# Designing a minibinder for a bacterial nucleoside triphosphate pyrophosphatase

The target is a bacterial nucleoside triphosphate pyrophosphatase, and the binder is an 87-residue helical miniprotein.

Target sequence: MNVILGSRSPGRKKILTQMGYRFTVMDPNIDEKSIRNKNPKKLVVDIAYAKASVLLPKIKKPSILITTDTVVYCNNKIIEKPKDKKEAEKFLRLYIKYPAKTVTAILATNTINKKQKHGIDIATIWFHTIPKEIIKQLANQERVLTCAGGFYIDDPVLQKYVLKIDGTIESIIGLPIELTEKLIAEVST

Starting binder sequence: MDEKKVEELGKKLLKLQSKKFFTKKDREEFKKTVIEAFKEFGDNPEDFEEYGIYGVKEAAKPKKPTEDDIKMVYYAVEEILFELLDQ

Modelled complex:
Amino acid sequence: MNVILGSRSPGRKKILTQMGYRFTVMDPNIDEKSIRNKNPKKLVVDIAYAKASVLLPKIKKPSILITTDTVVYCNNKIIEKPKDKKEAEKFLRLYIKYPAKTVTAILATNTINKKQKHGIDIATIWFHTIPKEIIKQLANQERVLTCAGGFYIDDPVLQKYVLKIDGTIESIIGLPIELTEKLIAEVST
Amino acid sequence: MDEKKVEELGKKLLKLQSKKFFTKKDREEFKKTVIEAFKEFGDNPEDFEEYGIYGVKEAAKPKKPTEDDIKMVYYAVEEILFELLDQ
Repeated sequence: MNVILGSRSPGRKKILTQMGYRFTVMDPNIDEKSIRNKNPKKLVVDIAYAKASVLLPKIKKPSILITTDTVVYCNNKIIEKPKDKKEAEKFLRLYIKYPAKTVTAILATNTINKKQKHGIDIATIWFHTIPKEIIKQLANQERVLTCAGGFYIDDPVLQKYVLKIDGTIESIIGLPIELTEKLIAEVST
Repeated sequence: MDEKKVEELGKKLLKLQSKKFFTKKDREEFKKTVIEAFKEFGDNPEDFEEYGIYGVKEAAKPKKPTEDDIKMVYYAVEEILFELLDQ
């Protein structure tokens, strides 16, 4: 059955390829800022469903559509993509004191049987204290502006300051392998 | 406040901090430990933070806890806040 990834994320594309899927990409291109919730778990689920709702009418072939959203939760705040370098620095300073949780929703939709199933994955990253000059270096990268939380976990400079991870690297990137496979299976039957 | 129970929380947090990897069972034990301690002597997350810091300091004696040891308290507070979102 055709698989469609409703995400532009290079990291998610890599993971889905590594899982052995053949797939095409569709960009949902929604205004995520118009969707608000103080609960990060409900927020990412709502956004994943909104992405599916705009993509499903455009799908003509029998398909399994995967839509996703990820936010970071740290110090009682939902942290999305930073607006600029300054905000990325601010986010990194939070992680010195508080662990960062990645909160990811995966939604699988089967266009034939109309089944939709979602799940939530949570991973946690702890950081050592990061020196001020290293924070500026990390934040002064265009790539961090496209990442929820203002960091990408595979940055070799950042990796020096990772103390502990609860979860998987794929979860932190935003496509949790076990959950994604489970949901694809659940909508395929 | 039961100082012995607060020190016992500190000991459990330090034990988890010392592990090189964090299994699913460690995560569940951490969550259980934190929620039970909050129910016993937390009026709110801020008071729990103070008790957690005290407990970690006492449990670490005669040494001083590291910054990473103290971060276990902040992780515990964040777990409480995260759980309260569902209420």

The target's site combines strands carrying Y73, K101, W126 and L163 to D166 with loops and helices around N39, N75 and Y98. The binder lays its fourth helix across this surface, while its loop after helix 1 reaches K164. All structures and binding outcomes here are computed, not measured. Each design is built on the incumbent, the best design so far, and compared with it.

## 1. L81Y/F82L

Q: In binder helix 4, L81 rests on the target's N76, and F82 on its K41, Y73, K101, V103 and I122. What does L81Y/F82L do?

A: Predicted binding is stronger, and both edits carry forward. Y81 stays on N76, while L82 meets P40, Y73 and K101. The binder's K71 gains K97, and its L85 shifts from P40 and Y73 toward K38. A smaller residue at 82 may seat the helix better, but neither edit is tested alone.

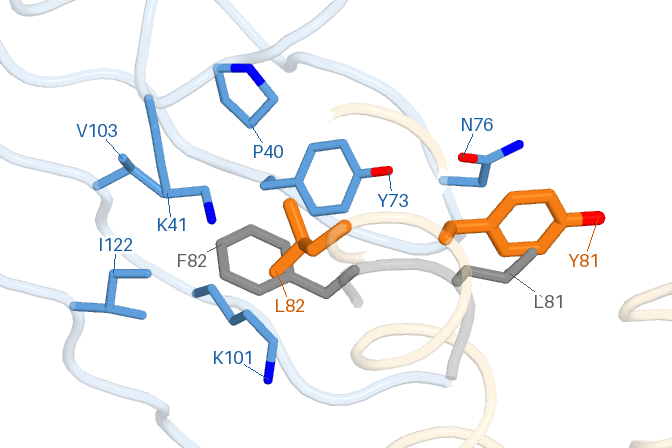
L81Y/F82L near the target's P40, Y73, N76 and K101, with old side chains gray, new ones orange and target residues blue. Here and below, any dashes link polar atoms that lie close in one sampled model; the discussion ignores those that don't recur across predictions.

## 2. L85E

Q: Near the end of helix 4, L85 packs against the target's K38 and N39, and its backbone hydrogen-bonds to N39. How does L85E fare?

A: It is expected to be a weaker binder, and the model cannot place it reliably. Even with a lysine nearby, glutamate is probably a poor substitute for leucine's nonpolar packing.

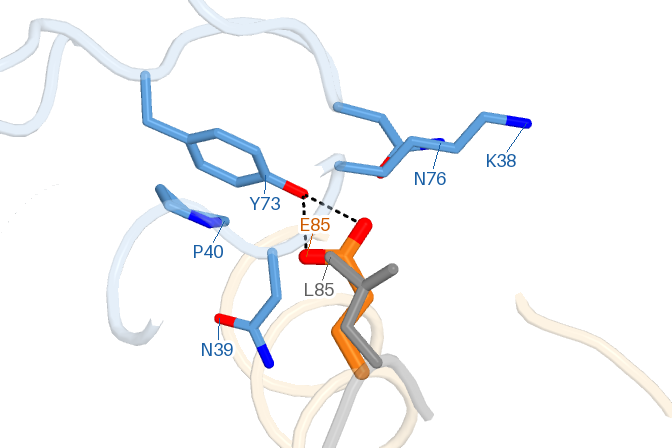
L85E with the target's K38, N39, P40 and Y73.

## 3. Y74W

Q: The binder's Y74, in helix 4, lies against the target's K97 and Y98. What happens with Y74W?

A: The calculation disfavors it. W74 keeps both partners, and binder residues 20 to 22 gain contacts with I165, but K71 loses K97 and Y75 loses P99. The larger ring may nudge its helix neighbors off the target.

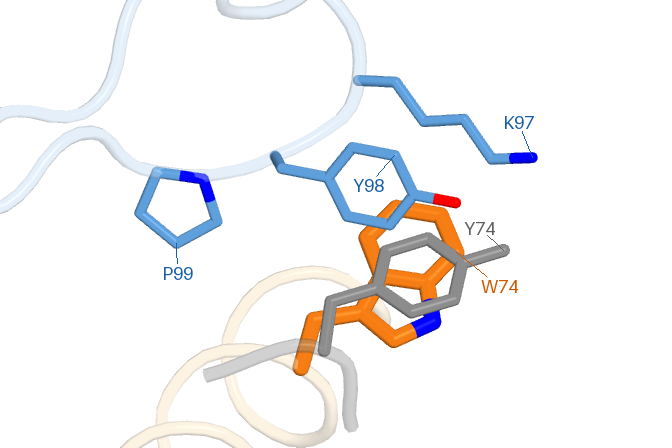
Y74W beside the target's K97, Y98 and P99.

## 4. E78K

Q: E78, in binder helix 4, hydrogen-bonds to the target's N75 backbone and packs against K101, forming a salt bridge with it. What follows from E78K?

A: Predicted binding is much weaker, with no dependable pose. Lysine cannot accept a hydrogen bond from the target's backbone, and it probably repels K101.

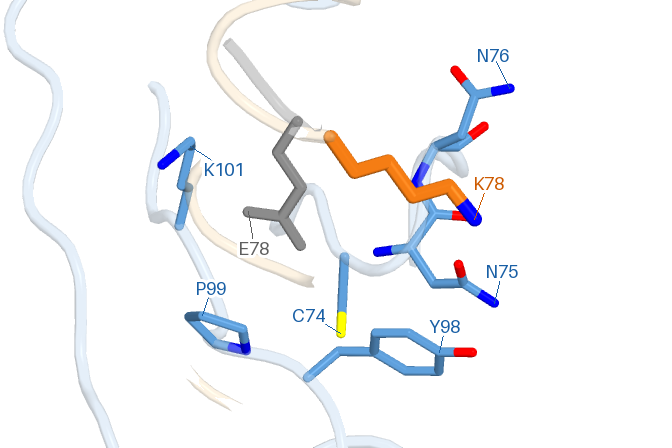
E78K among the target's N75, N76, P99 and K101.

## 5. Q17Y/L85V

Q: In binder helix 1, Q17 hydrogen-bonds to the target's K164 through both backbone and side chain, while L85 sits on K38 and N39. How does Q17Y/L85V compare?

A: It is strongly disfavored by the calculation, and its placement is uncertain. Tyrosine may disrupt the K164 contact, and valine is shorter than leucine and less suited to helices. Either could be responsible.

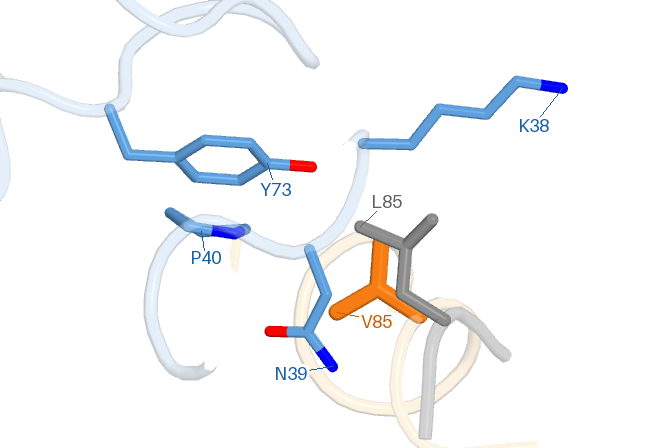
L85V near the target's K38, N39, P40 and Y73.

## 6. F22D/Y74F

Q: The binder's loop residue F22 covers the target's W126, K164 and D166, and Y74 touches K97 and Y98. What comes of F22D/Y74F?

A: The pair is expected to bind far more weakly, and no convincing pose emerges. Aspartate would remove nonpolar cover from W126 and bring negative charge toward D166. The missing hydroxyl at 74 may also matter.

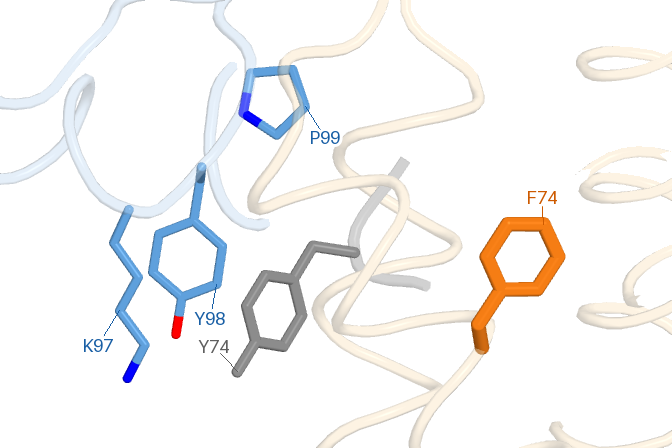
Y74F with the target's K97, Y98 and P99.

## 7. F22I

Q: F22I changes the same loop residue on its own. How does isoleucine do against the target's W126, K164 and D166?

A: Predicted binding is stronger, so F22I joins the incumbent. I22 keeps the same partners, although the binder's K71 stops packing on K97. The contacts do not explain the gain, but a compact nonpolar side chain may fit more comfortably than a ring.

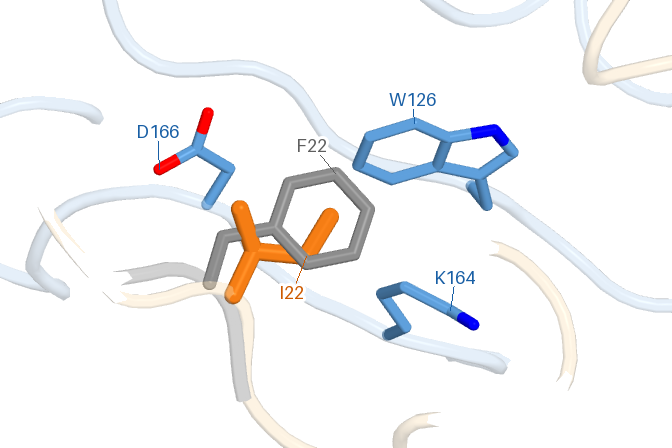
F22I against the target's W126, K164 and D166.

## 8. E49K/Y81K

Q: E49, in binder helix 3, has no lasting contact with the target, while Y81 leans on the target's N76. What does E49K/Y81K do?

A: Predicted binding is far weaker, and the pose is unresolved. Losing the ring at 81 could loosen packing, and both edits make the binder more positive opposite a lysine-rich site. Their effects cannot be separated.

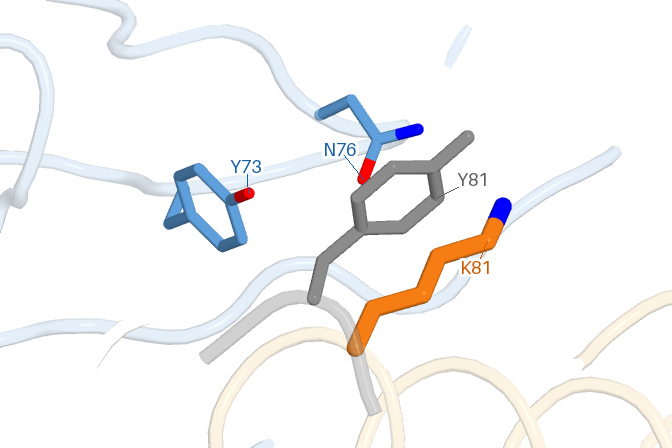
Y81K near the target's Y73 and N76.

## 9. R27A

Q: R27, in binder helix 2, lies against the target's D166 and forms a salt bridge with it. What is the effect of R27A?

A: The calculation disfavors it heavily and finds no trustworthy pose. Alanine has neither the reach nor the charge to pair with D166, which suggests that this salt bridge anchors the binder.

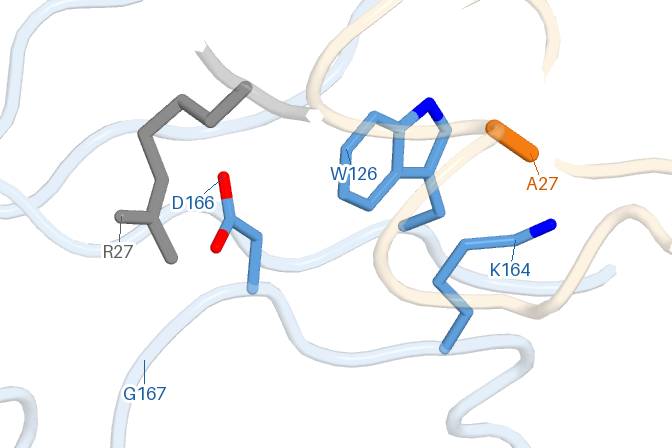
R27A with the target's W126, K164, D166 and G167.

## 10. K20N/K24L

Q: The binder's K20, in the loop, only grazes the target's K164, and K24 in helix 2 has no regular partner. How does K20N/K24L fare?

A: It is expected to be a much weaker binder, with no reliable placement. Such sparse contacts do not account for the result, though a change in loop shape is possible.

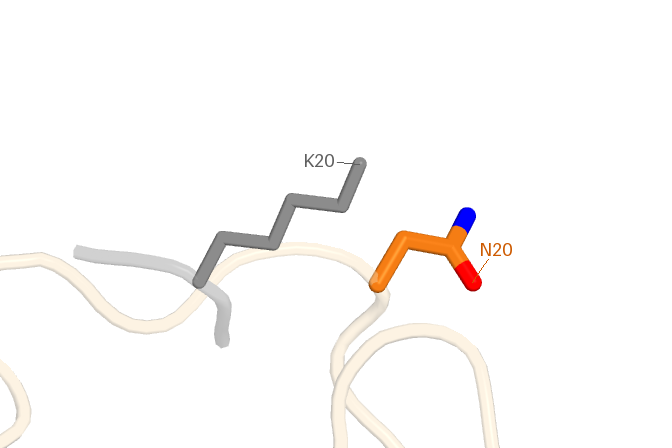
K20N, with no target residue close enough to be drawn.

## 11. Q17A/L82Y

Q: The binder's Q17 backbone hydrogen-bonds to the target's K164, and L82 nestles against P40, Y73 and K101. What happens with Q17A/L82Y?

A: Predicted binding is much weaker. A17 keeps the backbone bond, and Y82 touches P40, K41, Y73 and I122 but not K101. The binder's E78 gains C74, while L85 gains P40 and loses its hydrogen bond to N39. A bulky ring may displace the helix end, consistent with design 1, though Q17A could contribute.

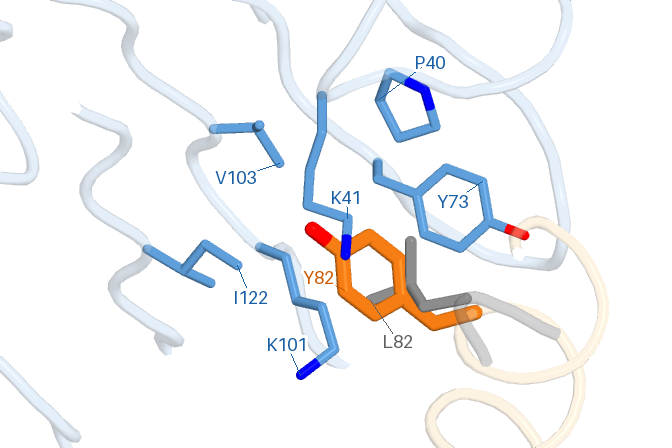
L82Y among the target's P40, K41, Y73, K101 and I122.

## 12. E78D

Q: In the incumbent, E78 hydrogen-bonds to the target's N75 backbone and packs against P99 and K101. What does shortening it with E78D do?

A: The calculation favors it, and the edit is kept. D78 packs on Y73 and N75 and hydrogen-bonds to the backbones of both N75 and N76. The binder's K71 picks up K97 and W126, and Y81 adds Y73. The shorter acid seems better placed to grip this target loop.

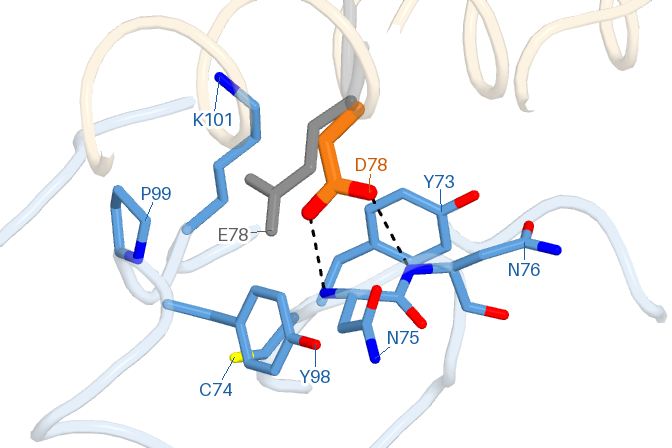
E78D with the target's Y73, N75, N76, P99 and K101.

## 13. D78V

Q: The binder's D78 now touches the target's Y73 and bonds to the N75 and N76 backbones. How does the similarly sized valine of D78V compare?

A: It is expected to bind far more weakly. V78 packs on Y73, Y98, P99 and K101 but makes no hydrogen bonds. Other contacts shift, with the binder's E67 gaining T129 and K71 losing K97 and W126. Nonpolar packing apparently cannot replace a hydrogen-bond acceptor here.

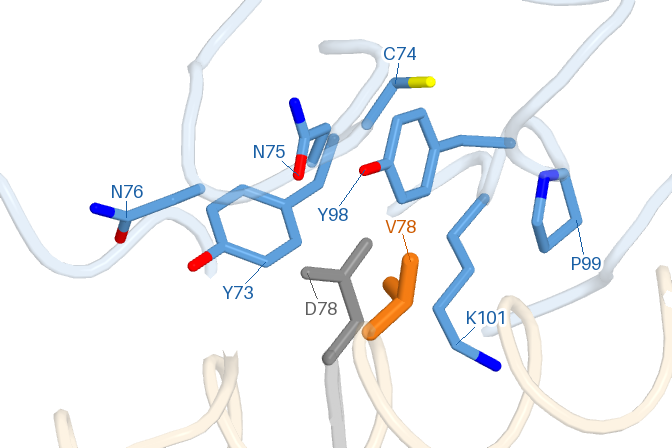
D78V among the target's Y73, N75, N76, Y98, P99 and K101.

## 14. I22S

Q: I22, in the binder's loop, rests on the target's W126, K164 and D166. What follows from I22S?

A: Predicted binding is weaker. S22 holds no consistent contact, the binder's Y81 loses Y73, and its K31 comes near the like-charged target residue K41. Serine is probably too small and polar to cover the patch that phenylalanine and isoleucine both reach.

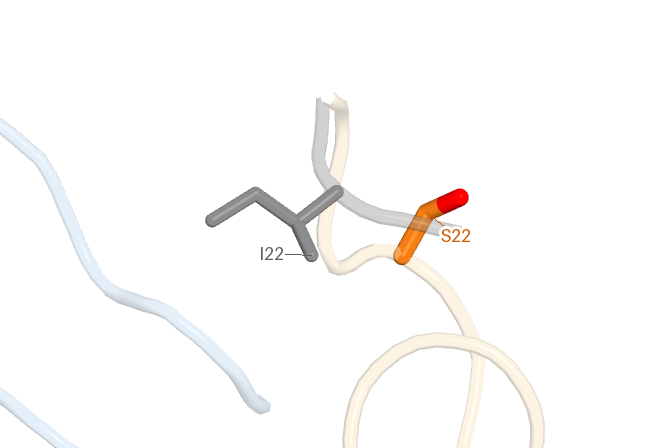
I22S, with no target residue near enough to be shown.

## 15. Y74I/L85Q

Q: In binder helix 4, Y74 meets the target's K97 and Y98, while L85 packs on K38 and N39 and bonds to N39 through its backbone. What does Y74I/L85Q do?

A: It is strongly disfavored by the calculation, with no settled pose. Isoleucine gives up a flat ring and glutamine makes a nonpolar contact polar, so either or both may be at fault.

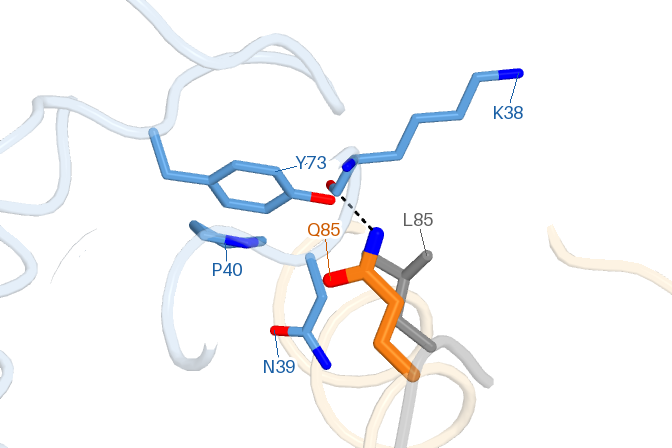
L85Q beside the target's K38, N39, P40 and Y73.

## 16. S18K/G55A

Q: Neither S18 in binder helix 1 nor G55 in helix 3 stays in touch with the target. What comes of S18K/G55A?

A: It is expected to be a stronger binder and becomes the incumbent. K18 merely brushes the target's K164, and A55 makes no lasting contact, so the interface offers little explanation. Both new residues suit helices better than the old ones and may steady the fold.

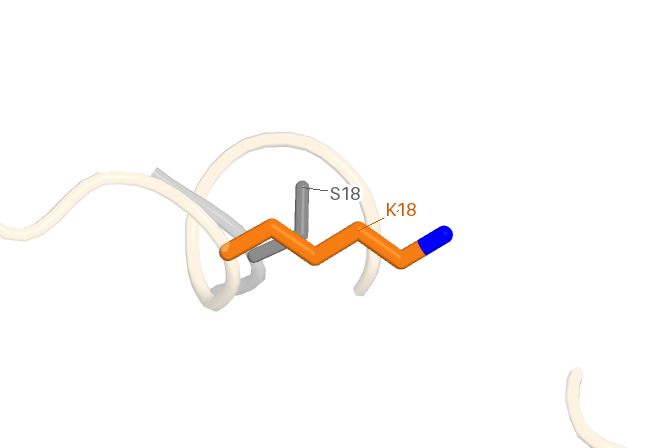
S18K, with no target residue within drawing range.

## 17. K19E

Q: The binder's loop residue K19 hydrogen-bonds through its backbone to the target's K164. How does the charge reversal K19E fare?

A: Predicted binding is weaker. E19 keeps the backbone bond and forms no salt bridge with K164. The contacts leave the decline unexplained, but a nearby opposite charge evidently does not guarantee a predicted gain.

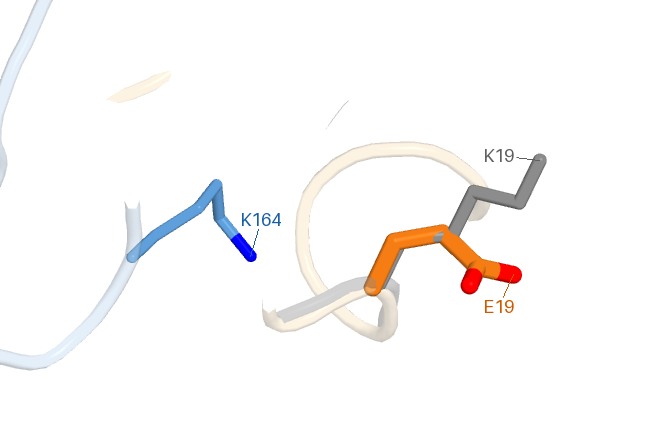
K19E next to the target's K164.

## What this target wants from a binder

The best design is design 16, which carries S18K/F22I/G55A/E78D/L81Y/F82L. Its predicted binding is far stronger than that of the start, and its interface is modelled with confidence.

Final binder sequence: MDEKKVEELGKKLLKLQKKKFITKKDREEFKKTVIEAFKEFGDNPEDFEEYGIYAVKEAAKPKKPTEDDIKMVYYAVDEIYLELLDQ

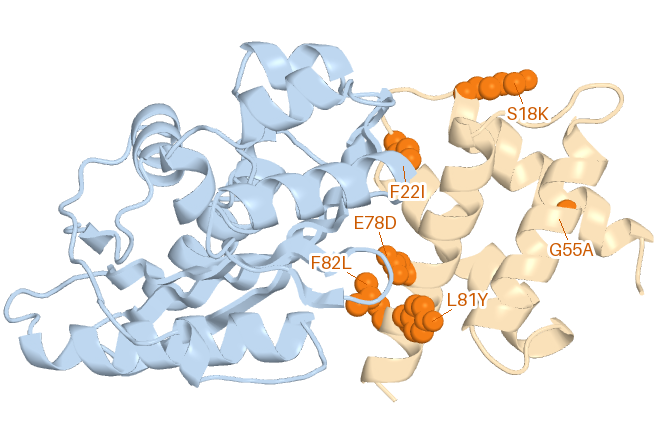
The whole final complex, with the target pale blue, the binder pale orange and side chains that differ from the start as orange spheres.

Along binder helix 4, the predictions favor a short acid at 78 to hydrogen-bond with the target's N75 and N76 backbones. They favor tyrosine at 74 against K97 and Y98, and leucine at 85 against K38 and N39. Tyrosine at 81 and leucine at 82, both on the target's Y73, are favored as a pair. The binder's K71, M72 and Y75 cover W126, while E79 and D86 form salt bridges with K101 and K41, although no design tests these positions.

At the other end of the site, the predictions favor a compact nonpolar residue at binder position 22 over the target's W126, and arginine at 27 to pair with D166. The neighboring binder backbone hydrogen-bonds to K164 and I165.

The calculations argue against lysine or valine at 78, serine at 22, alanine at 27, tryptophan at 74, and glutamate at 19 or 85. Tyrosine at 82 and lysine at 81 are suspect too, though each is seen only alongside another edit. Throughout, the predictions appear to reward a side chain's fit and chemistry more than the number of target residues it touches.